# An antibody Fv against a PadR domain

This site poses a mixed chemical problem: nonpolar side chains lie among lysines, arginine and acidic residues, so a binder must cover greasy patches without burying unpaired charges. The target is a transcription regulator PadR N-terminal domain-containing protein, and the binder is an antibody Fv. Nothing here is measured; structures and outcomes alike are computed predictions.

Target sequence: MSINKYFRHTPAFILLFLAQKPAYGALLFKRLDEEMPFNLIDTPALYRALNSLEKEGAIEAYWDTSEPGPAKKWYQITQKGMEKLSVLKQDIEKRKKDLDFFLETYGELQIWN

Starting design: VH: QITLKESGPTLVKPTQTLTLTCTFSGFSLSTSMVGVSWIRQPPGKALEWLASIWVLDGTKNNPSLKSRLTVTKDTSKNQVVLTMTNMDPVDTATYYCARTGDRPTWAGAFAIWGQGTLVTVSS VL: DIQMTQSPSSLSTSVGDRVTITCRASQDIDDQLAWYQQKPGKAPKLLIYAASRLQSGVASRFSGSGSGTDFTFTISSLQPEDVATYFCQQGLTTEYTFGQGTKLEIK

Computed backbone of the complex, before any changes:
């Protein structure tokens, strides 16, 4: 069974990157692959999270038709999205404390010999 | 009309801390979805991005200089401040502040630049 | 980080000639590429963004093309006022990186 069933922090990373600059989905995915050391977010997960964030008003979109080819759906973060990002940061801080506890406790086992 | 202007010392001794201020008008970092960046250019050399700051006090520093750089803002004064520690003669450069365009299609490009300020690091 | 390699490093040509400068990214940056003109003692001026879009107020003799990793900047007919250094820049990530520049002169 795949361990990459769900990455709980997908909305946080989307909001974090959109807080820096707007992007369309493909551009955002390239940035995730480039900047995250161990990106677990695949294309379907990205678009599910984008749809959910747009539905709750945390991001908003507009269509750019100024270039030849298919129109691009650009996203940008809203004030509600900025507030959500702040809450998600606090949750990530708590999860990091648990992970740090795990690694420290593992290191204390001294079972390597 | 959107403007940016760099201010600060033009001569700094090695090991000293440089503090530069970018004063801007025509937009606000408290409500705009743009960032202000510091970019430097040694004489005759390429531009080098140093750091950026955005509306939620999010910052990002160039990894090669990360521990030397601090960027802060004062939104009431429309100012962004760069602090760079342990200056060395190789840090002699023109320092610019710049802002990206405010539309998504040009959010990755620096549409607006200050005039720049030359900082010389010399004994 | 994403390395930007510009070619050539310098170029000398005649008024009216077509000028071509190339920029290569170390990774796929889609169309997130900008071109700047910089004259001595001045800040860079944005000419082209999103690889091919002309900035407002920029002369139509300037153009850009490309996507992915290979990009081209063109001046269709060189004018005397185009003597400058030209830089490319990637804007895909917020660790912005610039090409080393191309110094353009008139013979």

Numbering runs sequentially along each chain, not by an antibody scheme. Each candidate is built on and compared with the baseline, the best design so far.

## The heavy-chain loops

Does heavy-chain W54L/L56Y leave the target bound more firmly than the starting design does?

Yes, more firmly in the prediction, and both edits enter the baseline. Heavy-chain L56 touches only target M82, whereas the larger tyrosine spans I77, T78, Q79 and M82 and hydrogen-bonds to the Q79 backbone. Heavy-chain L54 still rests on target Q20 but lacks tryptophan's hydrogen bond, and heavy-chain K60 loses its salt bridge to target E35. The tyrosine may outweigh these losses, though the edits are not tested separately.

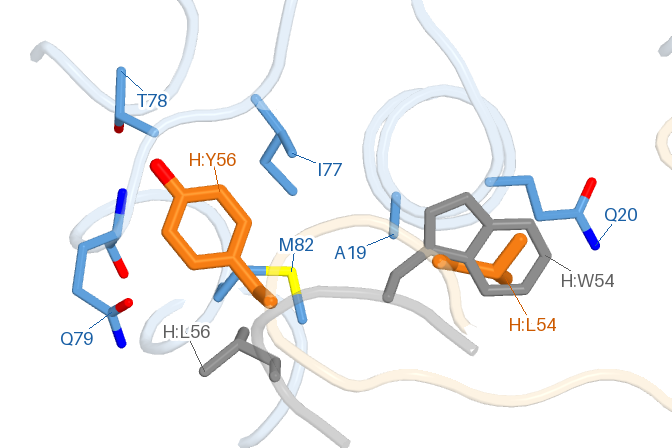
Heavy-chain W54L/L56Y near target Q20, Q79 and M82, with old side chains gray, new ones orange and target residues blue. The close-ups each come from a single predicted structure, whose polar contacts are dashed; the discussion ignores those that don't recur across predictions.

Is the Fv a worse binder after heavy-chain Y56L/T105P?

Yes, it is predicted to bind worse. Leucine gives up tyrosine's hydrogen bond and keeps only target M82. In CDR-H3, threonine lies against target D64 and W74, while proline only grazes them in this candidate.

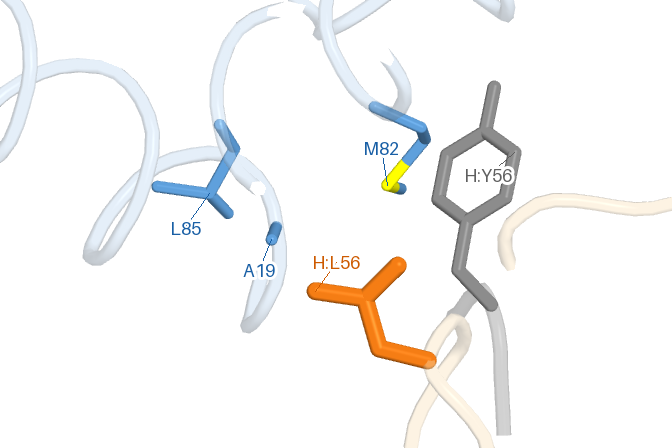
Heavy-chain Y56L near target A19, M82 and L85.

## The light-chain contacts and neighbouring loops

True or false: heavy-chain T105D with light-chain D31R/L92I would favor binding.

False; the prediction disfavors it. In the baseline, light-chain D31 pairs with target K72, light-chain L92 lies against target K30 and R31, and heavy-chain T105 touches target D64. No reliable pose emerges, but arginine beside K72 and aspartate beside D64 would plausibly cause repulsion.

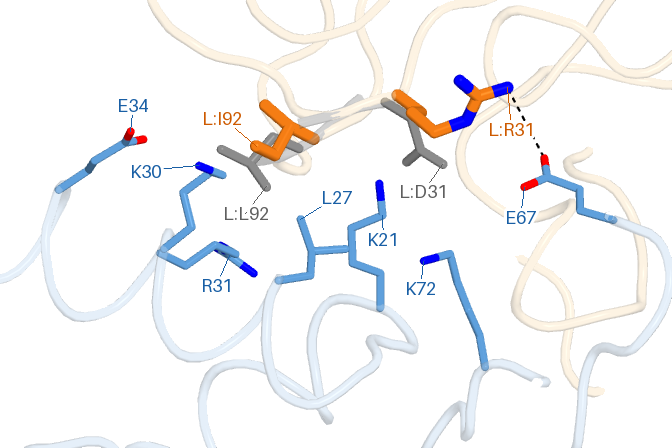
Light-chain D31R/L92I near target K30, R31, E67 and K72.

Does heavy-chain K60N with light-chain D28H bring about stronger binding?

No, predicted binding weakens. Histidine still touches target K30 but loses aspartate's salt bridge, and light-chain Q27 loses its hydrogen bond to target E34. Heavy-chain position 60 only brushes target Q20 either way, so the light-chain edit seems the likelier cause.

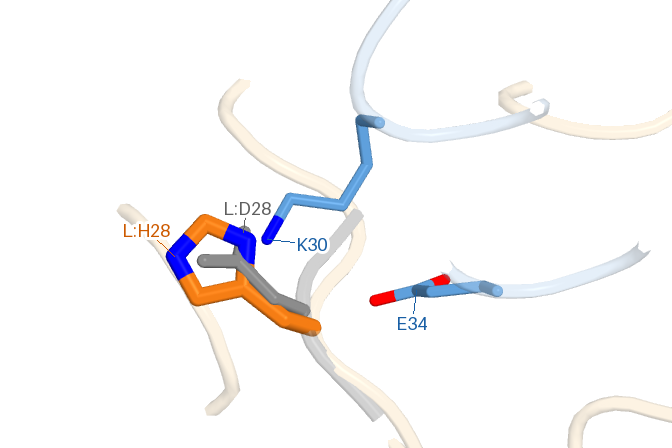
Light-chain D28H near target K30 and E34.

What's the verdict on light-chain D28Q/Q32M?

Unfavorable, with far weaker predicted binding. Glutamine lacks the charge that light-chain D28 offers target K30, and methionine replaces a polar side chain resting on target L27. The modelled complex is too uncertain to show the new contacts.

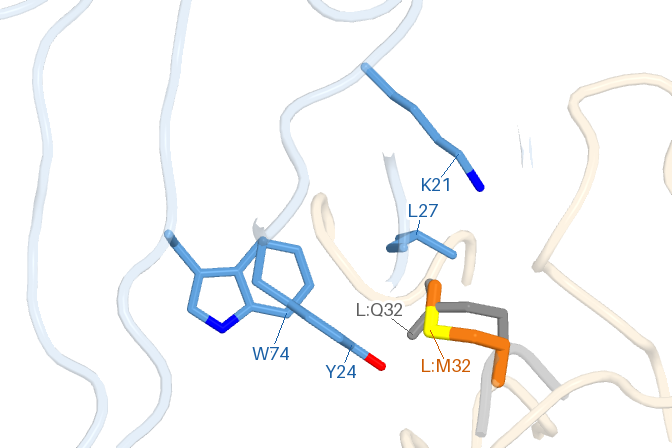
Light-chain Q32M near target K21, Y24, L27 and W74.

## CDR-H2, CDR-H3 and the light-chain loops

Could you say whether the Fv attaches better after heavy-chain Y56H with light-chain T94V?

No, it is predicted to attach about as before, and the baseline stays. Histidine covers less than tyrosine but keeps target I77 and M82, hydrogen-bonding to the backbone of I77 instead of Q79. Valine, close to threonine in shape, preserves contact with target Q20 and K21.

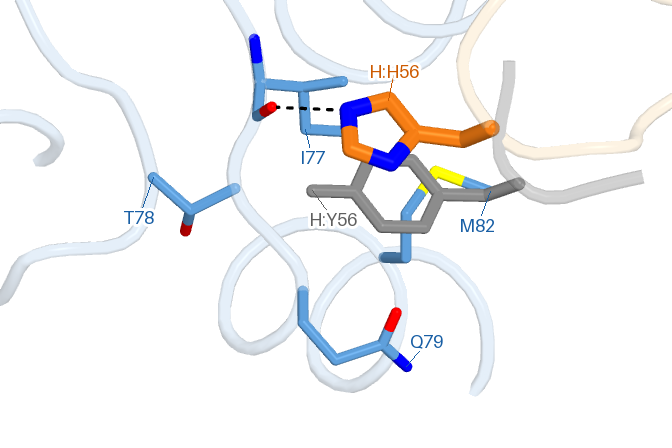
Heavy-chain Y56H near target I77, T78, Q79 and M82.

Does heavy-chain Y56L/P104Y leave the target held more firmly?

No, far less firmly in the prediction. Besides removing the tyrosine at heavy-chain 56, this replaces a proline nestled against target P22, Y62 and W74. A large ring may not fit there, although no dependable pose is available to check.

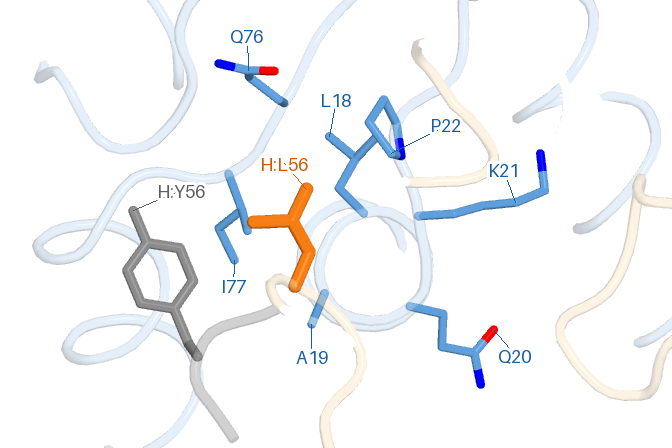
Heavy-chain Y56L, overlaid on the baseline pose, with target A19, Q20, P22 and I77.

Is the Fv a worse binder after heavy-chain R103I with light-chain D30Y/G91D?

Yes, it is expected to bind worse. Light-chain D30 hydrogen-bonds to target Y24 and lies against L27 and K30, while tyrosine merely skims that area. Light-chain position 91 keeps its backbone hydrogen bond to target K21. Heavy-chain position 103 loses a faint contact with target Y62, and heavy-chain P104 leaves target P22, so the blame may be shared.

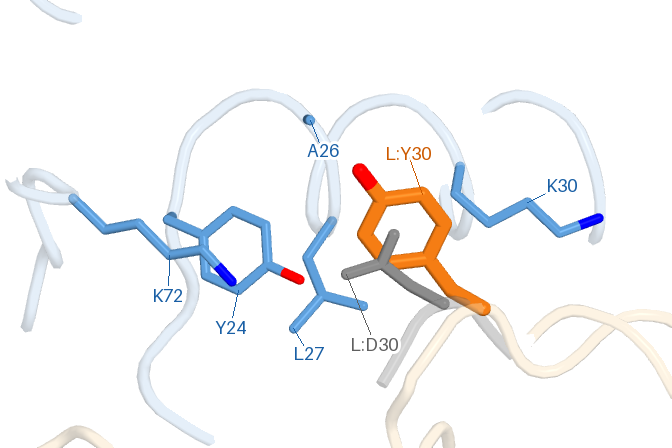
Light-chain D30Y near target Y24, A26, L27 and K30.

True or false: heavy-chain P104V with light-chain Q32E would favor binding.

False; it is predicted to disfavor binding strongly. Valine removes the proline ring from target P22, Y62 and W74, and glutamate brings a charge toward nonpolar target L27. Either could be costly, but the candidate has no trustworthy pose.

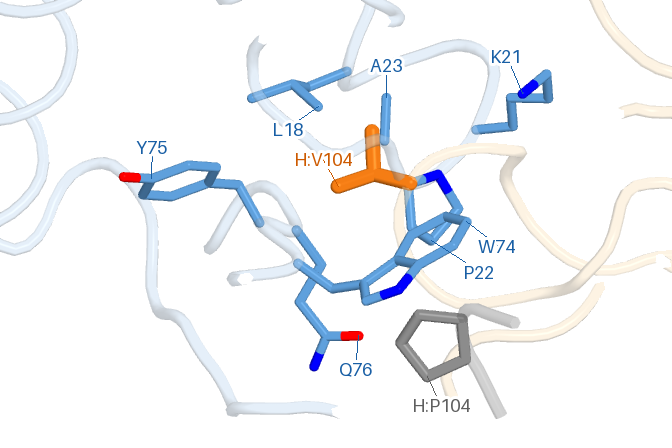
Heavy-chain P104V, overlaid on the baseline pose, with target K21, P22 and W74.

Does heavy-chain L54T with light-chain D31V/G91E produce stronger binding?

No, computed binding weakens greatly. Valine cannot reproduce the bonds from light-chain D31 to target Y24 and K72. Glutamate may crowd the place where light-chain G91 meets target K21, and threonine offers target Q20 less surface than leucine. Without a settled pose, these remain inferences.

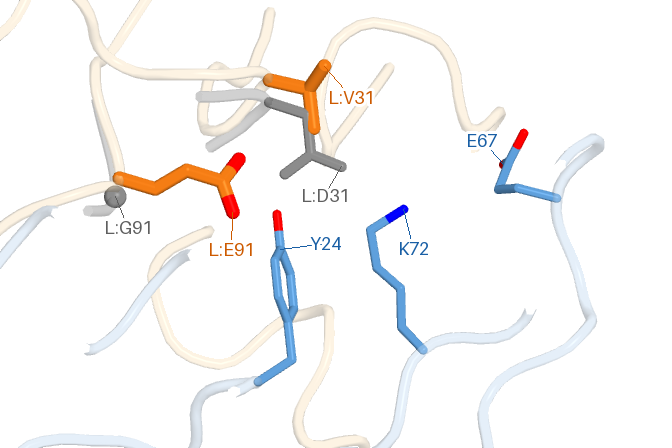
Light-chain D31V/G91E with target Y24, E67 and K72.

## The CDR-H3 tip and its partners

What's the verdict on heavy-chain Y56L/T105P/W106E?

Favorable: predicted binding improves, and all three edits join the baseline. Leucine again keeps only target M82, but proline now sits against target Y62 as well as D64 and W74, and heavy-chain R103 hydrogen-bonds to Y62. Since heavy-chain Y56L/T105P alone fares worse, W106E makes the difference in this setting. Neither tryptophan nor glutamate there has a steady target contact, so the effect is presumably indirect, perhaps through loop shape.

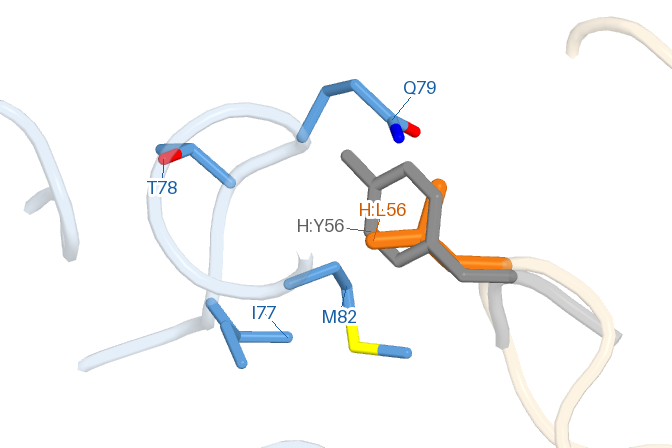
Heavy-chain Y56L near target I77, T78, Q79 and M82.

Can you say whether the Fv attaches better after heavy-chain P105Y with light-chain T94R?

No, it is predicted to attach far less well. Both edits add bulk where compact residues already fit, proline against target Y62, D64 and W74 and threonine against target Q20 and K21. Crowding or repulsion from K21 is plausible, but the new pose is unresolved.

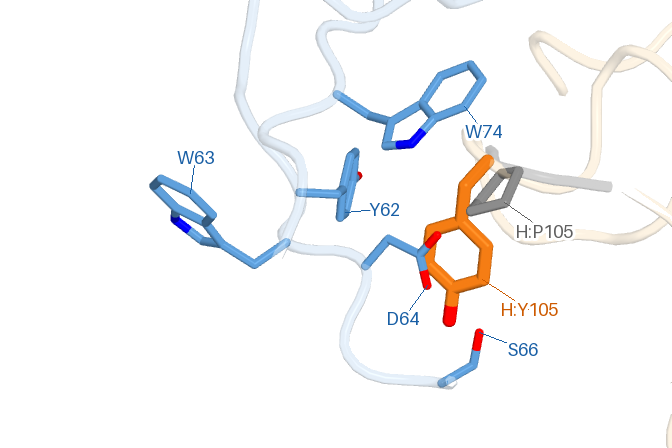
Heavy-chain P105Y near target Y62, D64 and W74.

Does heavy-chain P105V with light-chain D31V/T94N leave the target bound more firmly?

No, far less firmly as modelled. Heavy-chain V105 retains only target W74, and heavy-chain R103 lets go of target Y62. Light-chain V31 loses the bonds to target Y24 and K72, while light-chain N94 keeps threonine's contacts. Two separate patches thus loosen together.

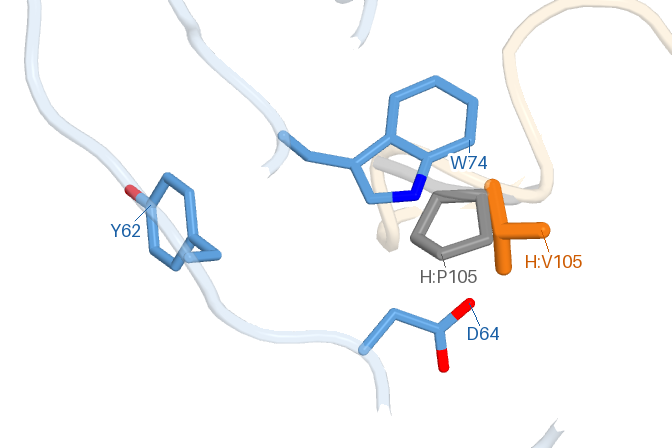
Heavy-chain P105V near target Y62, D64 and W74.

Is the Fv a worse binder after heavy-chain P105I with light-chain T93D/T94F?

Yes, it is predicted to bind far worse. No credible pose results, leaving only the old contacts as a guide. Isoleucine may not match proline's fit against target Y62 and W74, aspartate would approach acidic target E35, and phenylalanine could crowd target Q20 and K21.

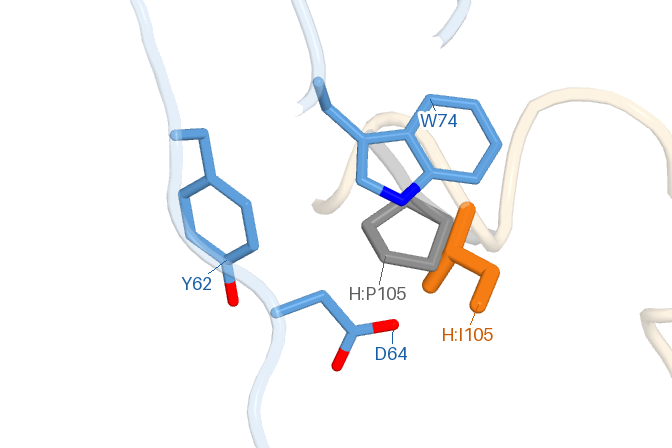
Heavy-chain P105I, overlaid on the baseline pose, with target Y62, D64 and W74.

## CDR-H2 and the target helices

True or false: heavy-chain L54N/P105F would favor binding.

False; predicted binding is much weaker. Asparagine only grazes target A19 and Q20, where leucine rests securely on Q20. Phenylalanine keeps target D64 and W74, but both it and heavy-chain R103 lose target Y62, so the larger ring brings less contact.

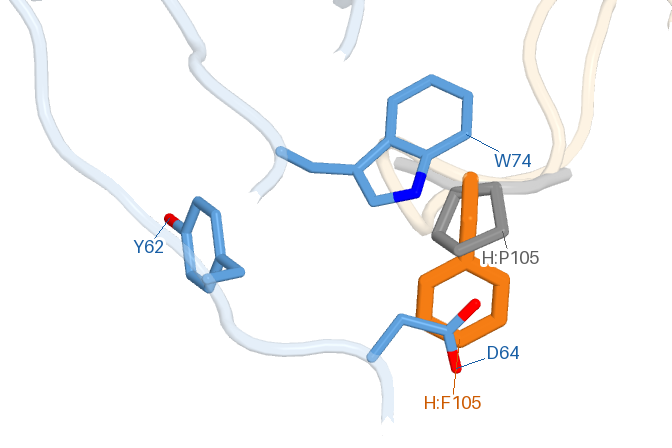
Heavy-chain P105F near target Y62, D64 and W74.

Does heavy-chain L54W/G58I bring about stronger binding?

Yes, much stronger binding is predicted, and both edits are kept. Tryptophan restores the hydrogen bond to the target Q20 backbone, and isoleucine reaches target L16, where glycine has no steady contact. Heavy-chain M33 and V55 also gain target M82, and heavy-chain L56 gains target L85. A broader nonpolar patch probably helps, though neither edit can be credited alone.

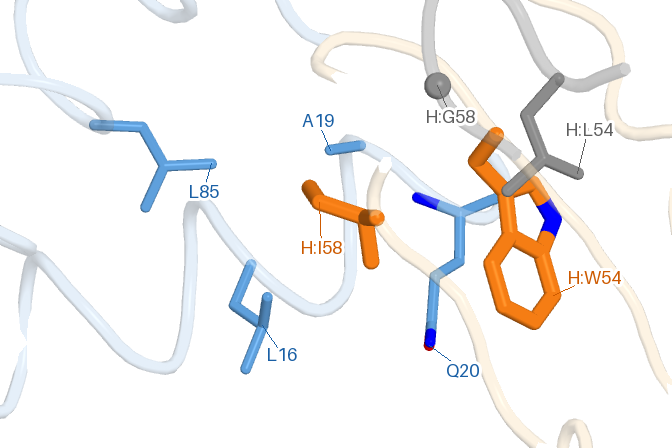
Heavy-chain L54W/G58I near target L16, A19, Q20 and L85.

## The whole interface

This last candidate is the best overall and is predicted to bind far better than the start. It differs from the start by heavy-chain G58I/T105P/W106E, since heavy-chain W54 and L56 have returned.

Final design: VH: QITLKESGPTLVKPTQTLTLTCTFSGFSLSTSMVGVSWIRQPPGKALEWLASIWVLDITKNNPSLKSRLTVTKDTSKNQVVLTMTNMDPVDTATYYCARTGDRPPEAGAFAIWGQGTLVTVSS VL: DIQMTQSPSSLSTSVGDRVTITCRASQDIDDQLAWYQQKPGKAPKLLIYAASRLQSGVASRFSGSGSGTDFTFTISSLQPEDVATYFCQQGLTTEYTFGQGTKLEIK

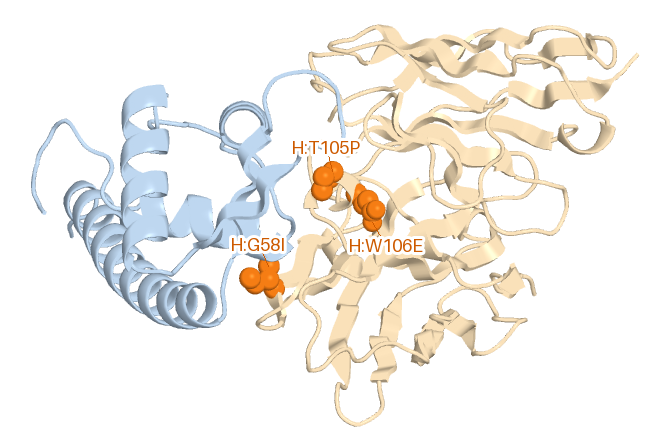
The final complex, with the target pale blue, the binder pale orange and heavy-chain G58I/T105P/W106E as orange spheres.

In CDR-H2, the predictions favor heavy-chain W54 bonded to the target Q20 backbone, with nonpolar heavy-chain V55, L56 and I58 covering target L16, A19, M82 and L85. In CDR-H3, they favor compact heavy-chain P104 and P105 against target Y62 and W74, with P105 accompanied by heavy-chain E106.

On the polar side, they favor acidic light-chain D28, D30 and D31 facing target K30 and K72, neutral light-chain Q32 on target L27, and small light-chain G91 and T94 near target K21.

They disfavor candidates that remove those acids, replace either proline, or put a bulky residue at light-chain 94. Because the edits come in groups, these warnings are firmer for the combinations than for any single position.